# A nanobody against a CENP-V/GFA domain protein

The surface covered by this nanobody has two neighboring parts. One is a largely hydrophobic patch of strand residues, rich in aromatic rings and bordered by a short helix and loops. The other is the target's C-terminal tail, which offers a tyrosine, charged side chains and exposed backbone. The target is a CENP-V/GFA domain-containing protein from Gammaproteobacteria, possibly just one domain of it.

Target sequence: MHHFGKCLCGAVRYQISGPITDVIYCHCSQCKKQSGSAFMAFGSVKHTALQISGADSLQSYCASENAERKFCRNCGSTLFWQHCGNYGKTYSCFALGTLDTEFKPQDWQHYYTDDKASWFEIQDGHRQYGTEP

Starting nanobody (VHH) sequence: DVQLVESGGGVVQPGGSLRLSCVASGYTVNQMAVGWYRQAPGKEREKVAHIFPPGFEGYADSAKGRFTISRDESKNTVYLQMNSLRPEDTAAYYCRAEPKTTYGSYWGQGTLVTVSS

Folding the sequences together gives this model.
Amino acid sequence: MHHFGKCLCGAVRYQISGPITDVIYCHCSQCKKQSGSAFMAFGSVKHTALQISGADSLQSYCASENAERKFCRNCGSTLFWQHCGNYGKTYSCFALGTLDTEFKPQDWQHYYTDDKASWFEIQDGHRQYGTEP
Amino acid sequence: DVQLVESGGGVVQPGGSLRLSCVASGYTVNQMAVGWYRQAPGKEREKVAHIFPPGFEGYADSAKGRFTISRDESKNTVYLQMNSLRPEDTAAYYCRAEPKTTYGSYWGQGTLVTVSS
């Protein structure tokens, strides 16, 4: 299955030539600030399945040592989240909202729901992880 | 049901290292959120590190840069590598698992870590 996506202005474009896995709705404070939304929805693909055009228009921001957050320097679109540990050696994460092709995930999970926006309610019945006891 | 057995605790001098193991049974480790917690005498239990089912990890501020959580699916085990240990790290260490498909949580019985000169 092939997928295509791009930032708002089109300066950064990508193709995906493999399965999209690990669909996550992340409610952490960093993902909320980066997206400006109740959560950031992302999916994962193997590095070998992801081809990026216009990468010179990507800009990175490291809010922590855990990950590199990439966005278009021209239009500000959030595009990629790159884990700095073992997971990121194999997989790249990308913002699902930047897909131009149809994608129907069969499952997804909510992470960091202890940080969930006070004005948003999760009602989809999918697994939630709070991060605190 | 899920059962968790911690090991690898002991007595170590400041600046030393230990690797804790949490062997899981009843569920595969890659299908659970797994965390390491600790409780020092007279203190509340606190999270030290966690790893989500896909492999995303996170750390408490007190652990960043010194501790590493990892797992080995073939041994159904989650590890906590603790380096540059300080007397303040002295505690009972527990692993906690939350399976992907249920909301229950499961705890091990703990392993004791003592950091003293």
């Amino acid at each position: 299955m092939h997928h295509f996506g791009k930032c708002l202005c089109g300066a950064v474009r990508y193709q995906i030539s493999g399965p999209i896995t690990d669909v996550i709705y992340c409610h952490c404070s960093q993902c909320k600030k980066q997206s400006g939304s109740a959560f950031m929805a992302f999916g994962s693909v193997k590095h070998t399945a992801l081809q990026i055009s216009g990468a010179d228009s990507l800009q990175s921001y490291c809010a922590s040592e855990n990950a590199e957050r990439k966005f278009c320097r021209n239009c500000g679109s959030t595009l990629f989240w790159q884990h700095c540990g073992n997971y990121g050696k194999t997989y790249s994460c990308f913002a699902l909202g930047t897909l131009d092709t149809e994608f129907k995930p069969q499952d997804w999970q909510h992470y960091y729901t202890d940080d969930k926006a006070s004005w948003f309610e999760i009602q989809d019945g999918h697994r939630q992880y709070g991060t605190e006891p | 049901d899920v059962q968790l057995v911690e090991s690898g605790g002991g007595v170590v001098q400041p600046g030393g290292s230990l690797r804790l193991s949490c062997v899981a049974s009843g569920y595969t480790v890659n299908q659970m959120a797994v965390g390491w917690y600790r409780q020092a005498p007279g203190k509340e239990r606190e999270k030290v590190a966690h790893i989500f089912p896909p492999g995303f990890e996170g750390y408490a501020d007190s652990a960043k840069g010194r501790f590493t959580i990892s797992r080995d699916e073939s041994k159904n085990t989650v590890y906590l590598q603790m380096n540059s240990l300080r007397p303040e790290d002295t505690a009972a260490y527990y692993c906690r698992a939350e399976p992907k498909t249920t909301y229950g949580s499961y705890w091990g019985q703990g392993t004791l870590v003592t950091v003293s000169s």

Residues are numbered sequentially along each chain, without an antibody numbering scheme. Binding was never measured, and all structures and outcomes here came from structure prediction. Each design was built on and compared with the template, meaning the best design up to that point. All replacements were in the binder.

## 1. Arg96Phe

Arg96Phe, in CDR3, came out behind in the prediction. The arginine had only grazed target Glu132 and Pro133, and the phenylalanine found no lasting partner. Elsewhere, binder Lys47 lost its hydrogen bond to the target's Thr131 backbone, and binder Glu98 its salt bridge to target Arg127. The cost may have come from this loosening along the tail more than from position 96 itself.

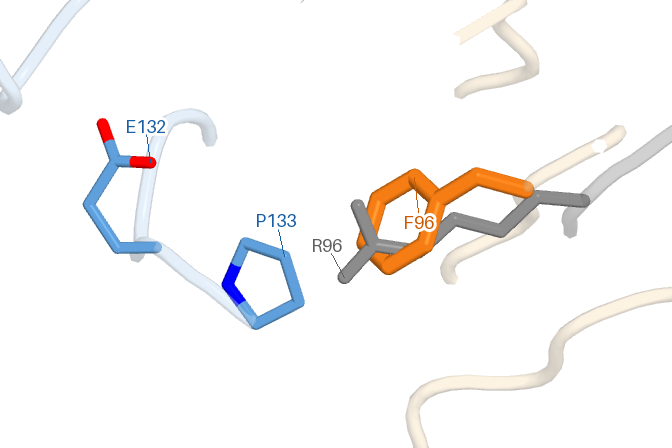
Arg96Phe beside target Glu132 and Pro133, with the old side chain in gray, the new one in orange and target residues in blue. Dashes in these pictures mark polar contacts in a single prediction; the text follows the consensus of the predictions, so the two can differ.

## 2. Arg96Gly

Arg96Gly was predicted to be tolerated, finishing about level with the template, which was retained. Glycine kept only a faint contact with target Pro133. Binder Tyr37 and Glu98 picked up packing against target Glu132 and Pro133, respectively, while binder Phe52 left target Thr131. The arginine side chain appeared dispensable here.

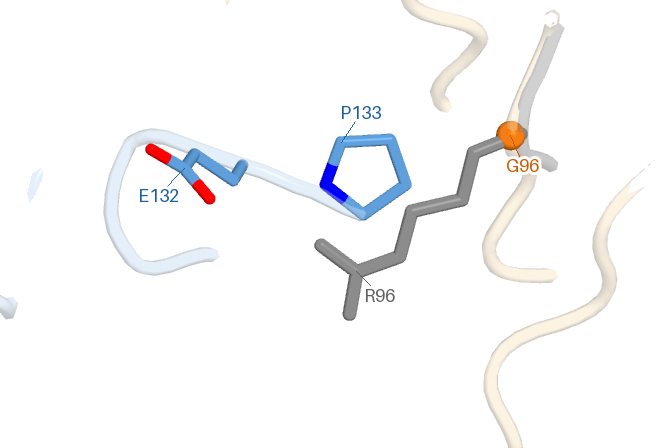
Arg96Gly with target Glu132 and Pro133.

## 3. Ala33Leu

The calculation favored Ala33Leu, in CDR1, and this design became the template. Both residues lay against target Tyr129, but leucine offers an aromatic ring more nonpolar surface and probably filled the space better. Binder Lys47 and His50 gained packing on target Pro133 and Thr131, respectively, while binder Tyr37 lost Pro133 and binder Phe56 lost target Tyr111.

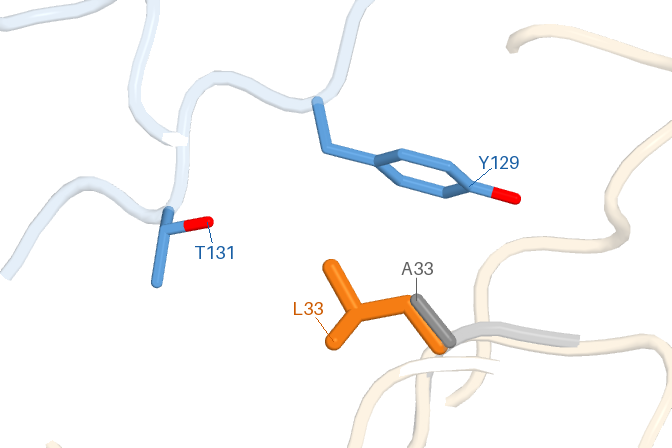
Ala33Leu with target Tyr129 and Thr131.

## 4. Lys100Asp

Lys100Asp, in CDR3, was predicted to impair binding. The lysine had rested on target Gln109 and made a backbone hydrogen bond to target Arg127; the aspartate bonded to the target's Gln128 backbone instead. Binder Tyr27 gained a hydrogen bond to Arg127, but binder Glu98 lost its salt bridge there. Adding negative charge near an arginine was evidently not enough, perhaps because it disturbed existing pairings.

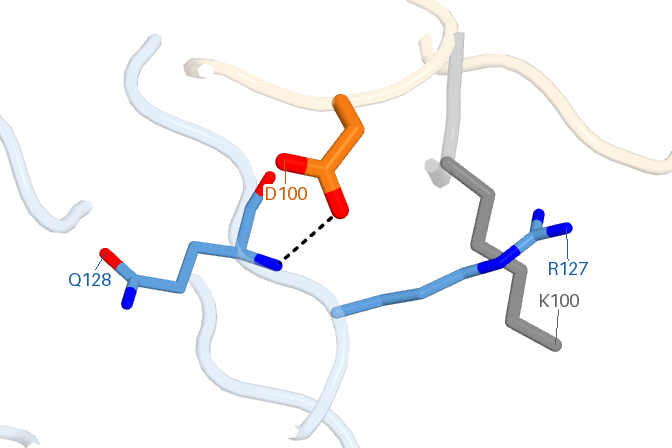
Lys100Asp with target Arg127 and Gln128, the old binder laid onto the new pose.

## 5. Phe52Met

With Phe52Met, in CDR2, the design fell behind in the prediction. The phenylalanine had spanned both parts of the site, touching target Tyr111 and Tyr112 on one side and Tyr129 and Thr131 in the tail. Methionine held only Tyr111 and Tyr112, suggesting that a broad, flat ring bridged the gap better than a flexible chain.

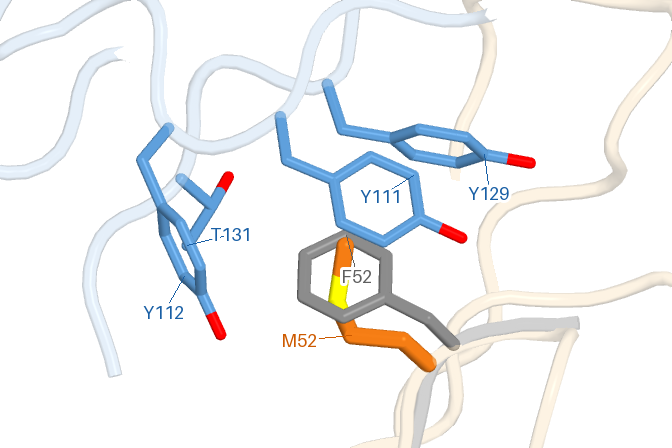
Phe52Met among target Tyr111, Tyr112, Tyr129 and Thr131.

## 6. Arg96Tyr

Arg96Tyr made no appreciable difference to the prediction and was not adopted. In this template the arginine formed a salt bridge with target Glu132. Tyrosine exchanged that for packing on target Pro133, and binder Glu98 settled against target Tyr129. The salt bridge was apparently replaceable, as ion pairs near a flexible chain end often are.

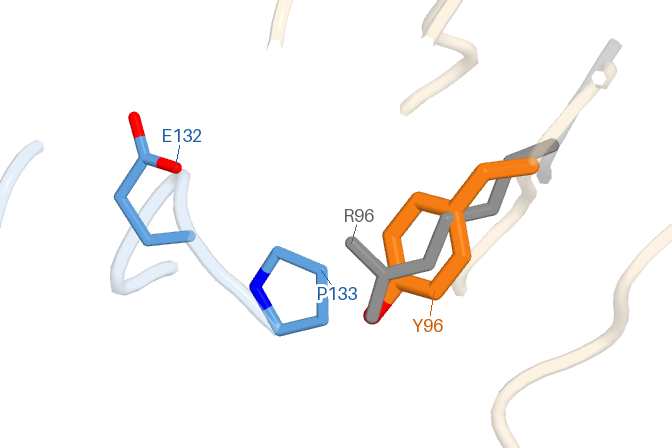
Arg96Tyr with target Glu132 and Pro133.

## 7. Gly55Leu

Gly55Leu, in CDR2, was predicted to be severely damaging. The glycine had sat just within reach of target His83 and Tyr87. With leucine, the binder could no longer be placed reliably, so no new contacts could be interpreted. There may have been no room for the side chain, or the loop may have needed a backbone conformation that glycine adopts most easily.

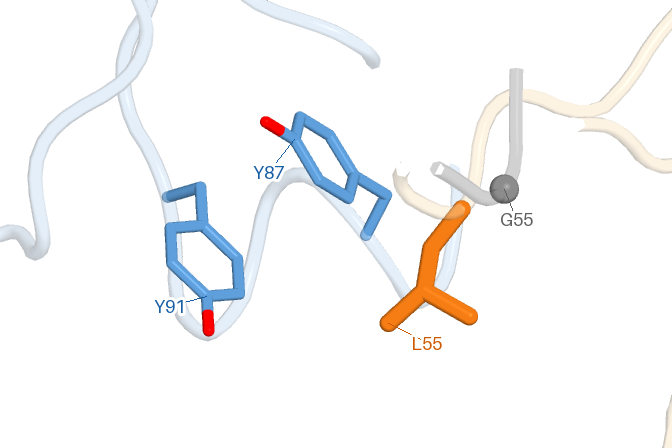
Gly55Leu with target Tyr87 and Tyr91.

## 8. Pro54Phe/Lys100Asp

The pair Pro54Phe/Lys100Asp came out ahead in the prediction, and both replacements entered the template. In CDR2, Pro54 had lain against target Asp22, Tyr87 and Tyr111. Phenylalanine covered Asp22, Ile24 and Gln109 and made a backbone hydrogen bond to Tyr111, plausibly using the amide hydrogen that proline lacks. Binder Pro53 also gained packing on Tyr111.

Asp100 gave up the lysine's contacts with target Gln109 and Arg127 and merely skimmed the tail. Since Lys100Asp alone had been disfavored on the same template, Phe54 was the likelier source of the gain, although it was never tried without its partner.

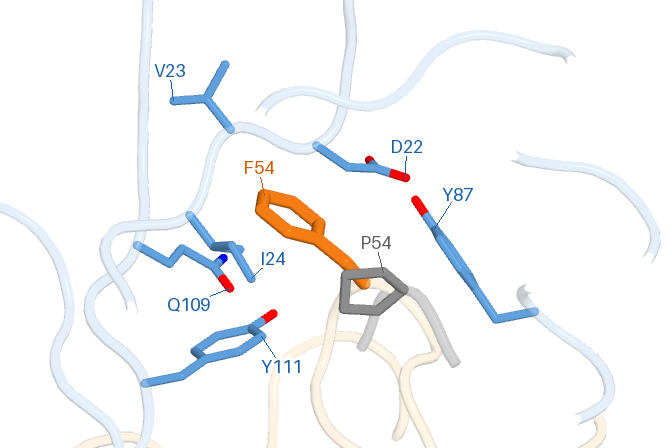
Pro54Phe with target Asp22, Val23, Ile24, Tyr87, Gln109 and Tyr111.

## 9. Phe52Val/Pro99Leu

Phe52Val/Pro99Leu was disfavored by the calculation. Like methionine before it, valine kept target Tyr111 and Tyr112 but did not reach Tyr129 or Thr131. In CDR3, Pro99 had made a backbone hydrogen bond to Tyr129, which leucine only brushed. Both replacements thus reduced contact with the tail, and their shares of the loss could not be separated.

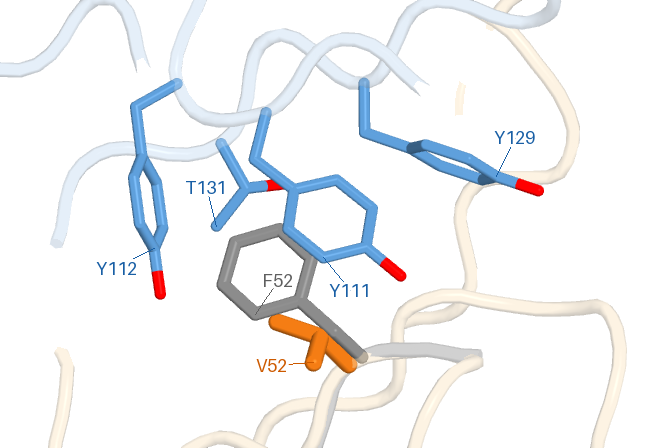
Phe52Val with target Tyr111, Tyr112, Tyr129 and Thr131.

## 10. Gln31Asn/Phe56Met

The prediction put Gln31Asn/Phe56Met behind the template. In CDR1, Gln31 had made a backbone hydrogen bond to target Tyr129, whereas asparagine had no persistent contact. In CDR2, Phe56 had nestled among target Ile24, Trp81, His83, Tyr87 and Cys93, and methionine lost Ile24 and Cys93. Binder Phe54 also lost its backbone bond to target Tyr111. Poorer filling of the hydrophobic patch is a reasonable explanation, but either replacement could have contributed.

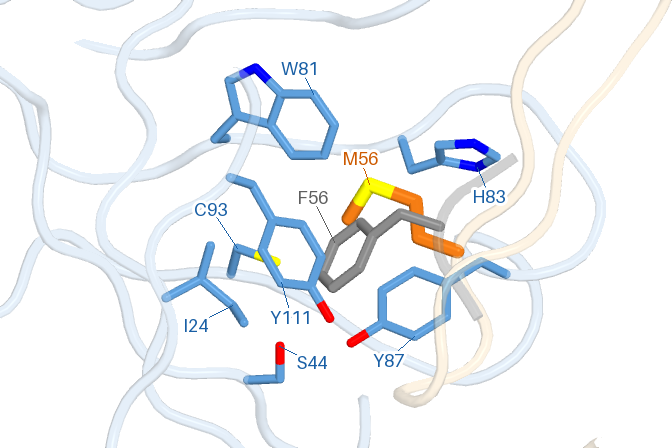
Phe56Met with target Ile24, Ser44, Trp81, His83, Tyr87, Cys93 and Tyr111.

## 11. Tyr59Arg

Tyr59Arg, in CDR2, was predicted to weaken binding. Both side chains made only glancing contact with target Asn66, so the local contacts did not explain the result. The effect may have been indirect: binder Glu57 lost its hold on target Gly85 and the Asn86 backbone, and binder Gln31 lost its bond to target Tyr129.

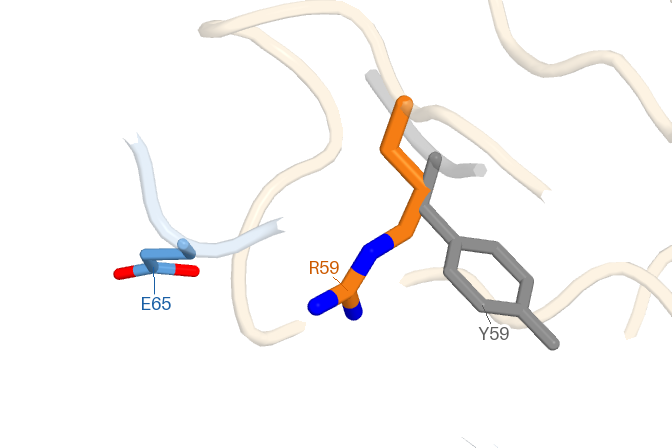
Tyr59Arg near target Glu65.

## 12. His50Gly

The calculation disfavored His50Gly, at the start of CDR2. The histidine had hydrogen-bonded to target Tyr112, while glycine was left with a marginal contact to target Pro133. Binder Phe52 gained packing on target Glu132, and binder Thr101 came away from target Tyr129. Removing the imidazole probably left the tyrosine hydroxyl without a well-placed partner.

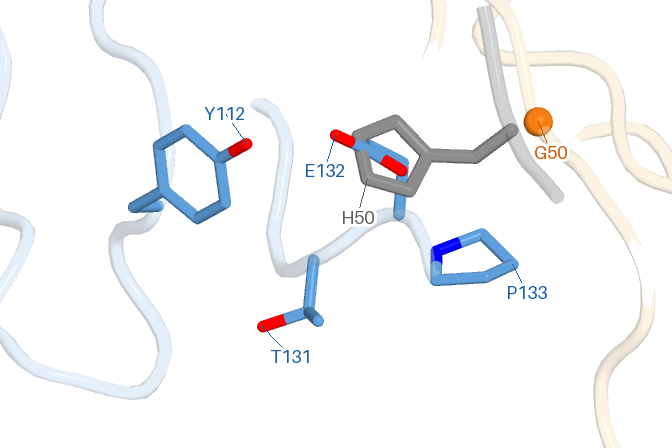
His50Gly with target Tyr112, Thr131, Glu132 and Pro133.

## 13. Phe54Leu

Phe54Leu came out behind in the prediction. Leucine preserved the packing on target Asp22, Ile24 and Gln109 and the backbone bond to Tyr111, and even added packing on Tyr111. The pattern of contacts therefore gave no reason for the loss. One possibility is that the larger, flatter ring covered the same residues more closely.

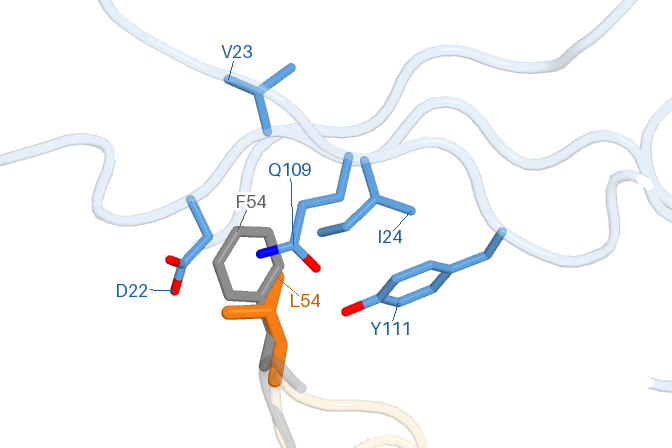
Phe54Leu with target Asp22, Val23, Ile24, Gln109 and Tyr111.

## 14. His50Val/Phe54Val

Combining His50Val with Phe54Val was predicted to impair binding. Val50 could not reproduce the histidine's hydrogen bond and scarcely reached target Tyr112. Val54 kept target Asp22, Ile24 and the backbone bond to Tyr111, but traded Gln109 for packing on Tyr87 and Tyr111. The outcome agreed with the earlier losses at both positions, without showing which mattered more.

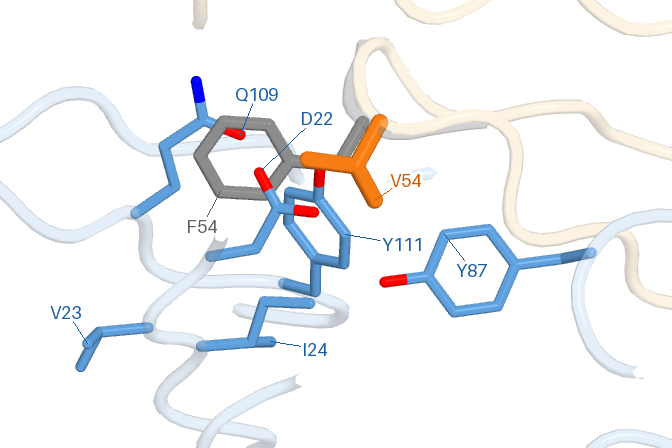
Phe54Val with target Asp22, Val23, Ile24, Tyr87, Gln109 and Tyr111.

## 15. Gly58Ile

Gly58Ile, in CDR2, was predicted to be advantageous and was carried into the template. Where glycine had hardly met target Asn66, isoleucine packed against it. New hydrogen bonds to the target backbone also appeared, from binder Glu57 to Tyr87, Lys64 to Cys84 and Glu98 to Thr131, although binder Phe52 lost target Tyr129. The branched side chain may have both filled a gap and steadied this stretch of the binder.

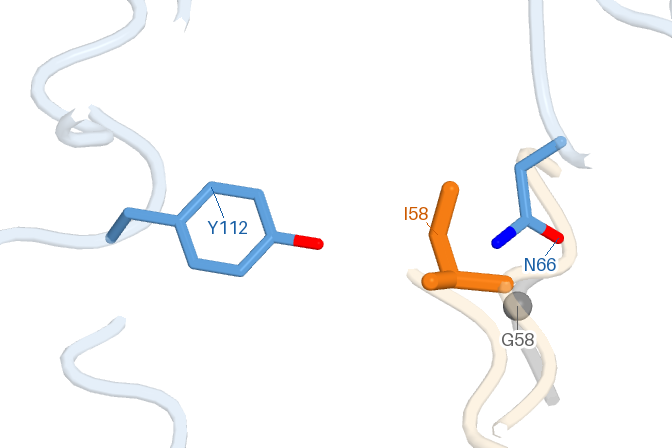
Gly58Ile with target Asn66 and Tyr112.

## 16. His50Asn/Tyr59Trp

His50Asn/Tyr59Trp was disfavored in the calculation. Asparagine, though polar, kept neither the histidine's hydrogen bond nor its packing with target Tyr112. Trp59 retained the tyrosine's backbone bond to target Asn66 and added packing on target His83 and Gly85, while binder Tyr37 lost its bond to the target's Thr131 backbone. Given the result with His50Gly, the missing histidine was the likelier cause, but the tryptophan was not tested separately.

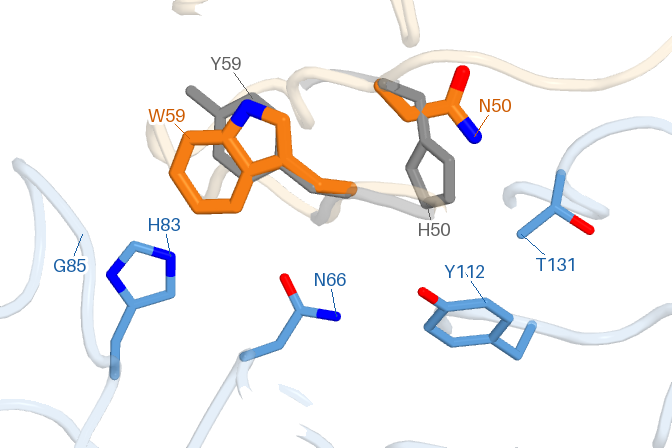
Tyr59Trp and His50Asn with target Asn66, His83, Gly85, Tyr112 and Thr131.

## 17. Arg96Phe

On this template, Arg96Phe was predicted to be roughly neutral, and arginine was kept. The arginine had bonded to the target's Thr131 backbone and rested on Pro133; phenylalanine only grazed Glu132. Binder Glu98 lost its contacts with target Tyr129 and Thr131, but binder Lys47 gained a bond to Thr131 and Phe52 regained Tyr129. Such compensation may explain why a replacement disfavored in the starting design was tolerated here.

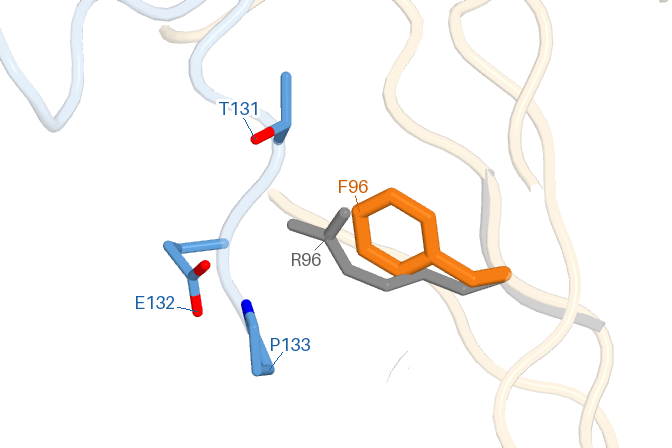
Arg96Phe with target Thr131, Glu132 and Pro133.

## The best design

Design 15, carrying Ala33Leu/Pro54Phe/Gly58Ile/Lys100Asp, was the best overall. It came out far ahead of the starting nanobody in the prediction, and its interface was modelled with confidence.

Final sequence: DVQLVESGGGVVQPGGSLRLSCVASGYTVNQMLVGWYRQAPGKEREKVAHIFPFGFEIYADSAKGRFTISRDESKNTVYLQMNSLRPEDTAAYYCRAEPDTTYGSYWGQGTLVTVSS

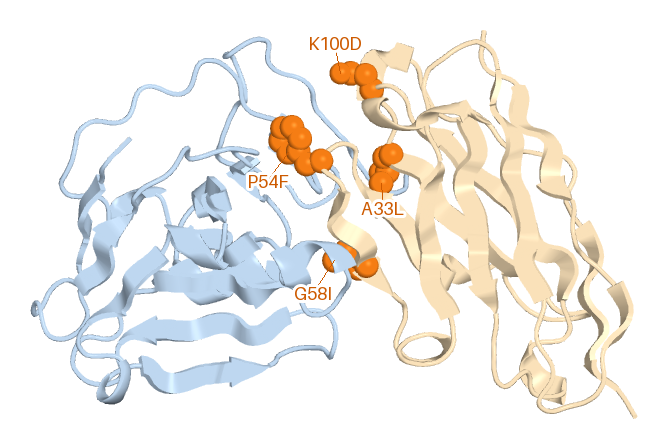
The whole final complex, with the target in pale blue, the binder in pale orange and side chains that differ from the start as orange spheres.

## What this target wants from a binder

The predictions favor an interface built on an aromatic CDR2. Binder Phe54 covers target Asp22, Ile24 and Gln109 while its backbone bonds to Tyr111. Phe56 fills the patch around target Trp81, His83 and Tyr87, and Phe52 links target Tyr111 and Tyr112 to the tail. Histidine is preferred at binder position 50, facing Tyr112. At the edges, the calculations favor aliphatic bulk: Leu33 against target Tyr129, and Ile58 against target Asn66.

Along the tail, the modelled contacts include hydrogen bonds to the target backbone from binder Tyr37, Glu98 and Thr101. Binder position 96 is fairly permissive, depending on context, and Asp100 has no demonstrated merit of its own.

The predictions argue most strongly against bulk at binder Gly55, judging from leucine. They also disfavor arginine at 59, removing His50, and exchanging the rings at 52, 54 or 56 for smaller or more flexible side chains, though the evidence at 56 comes only from a paired replacement.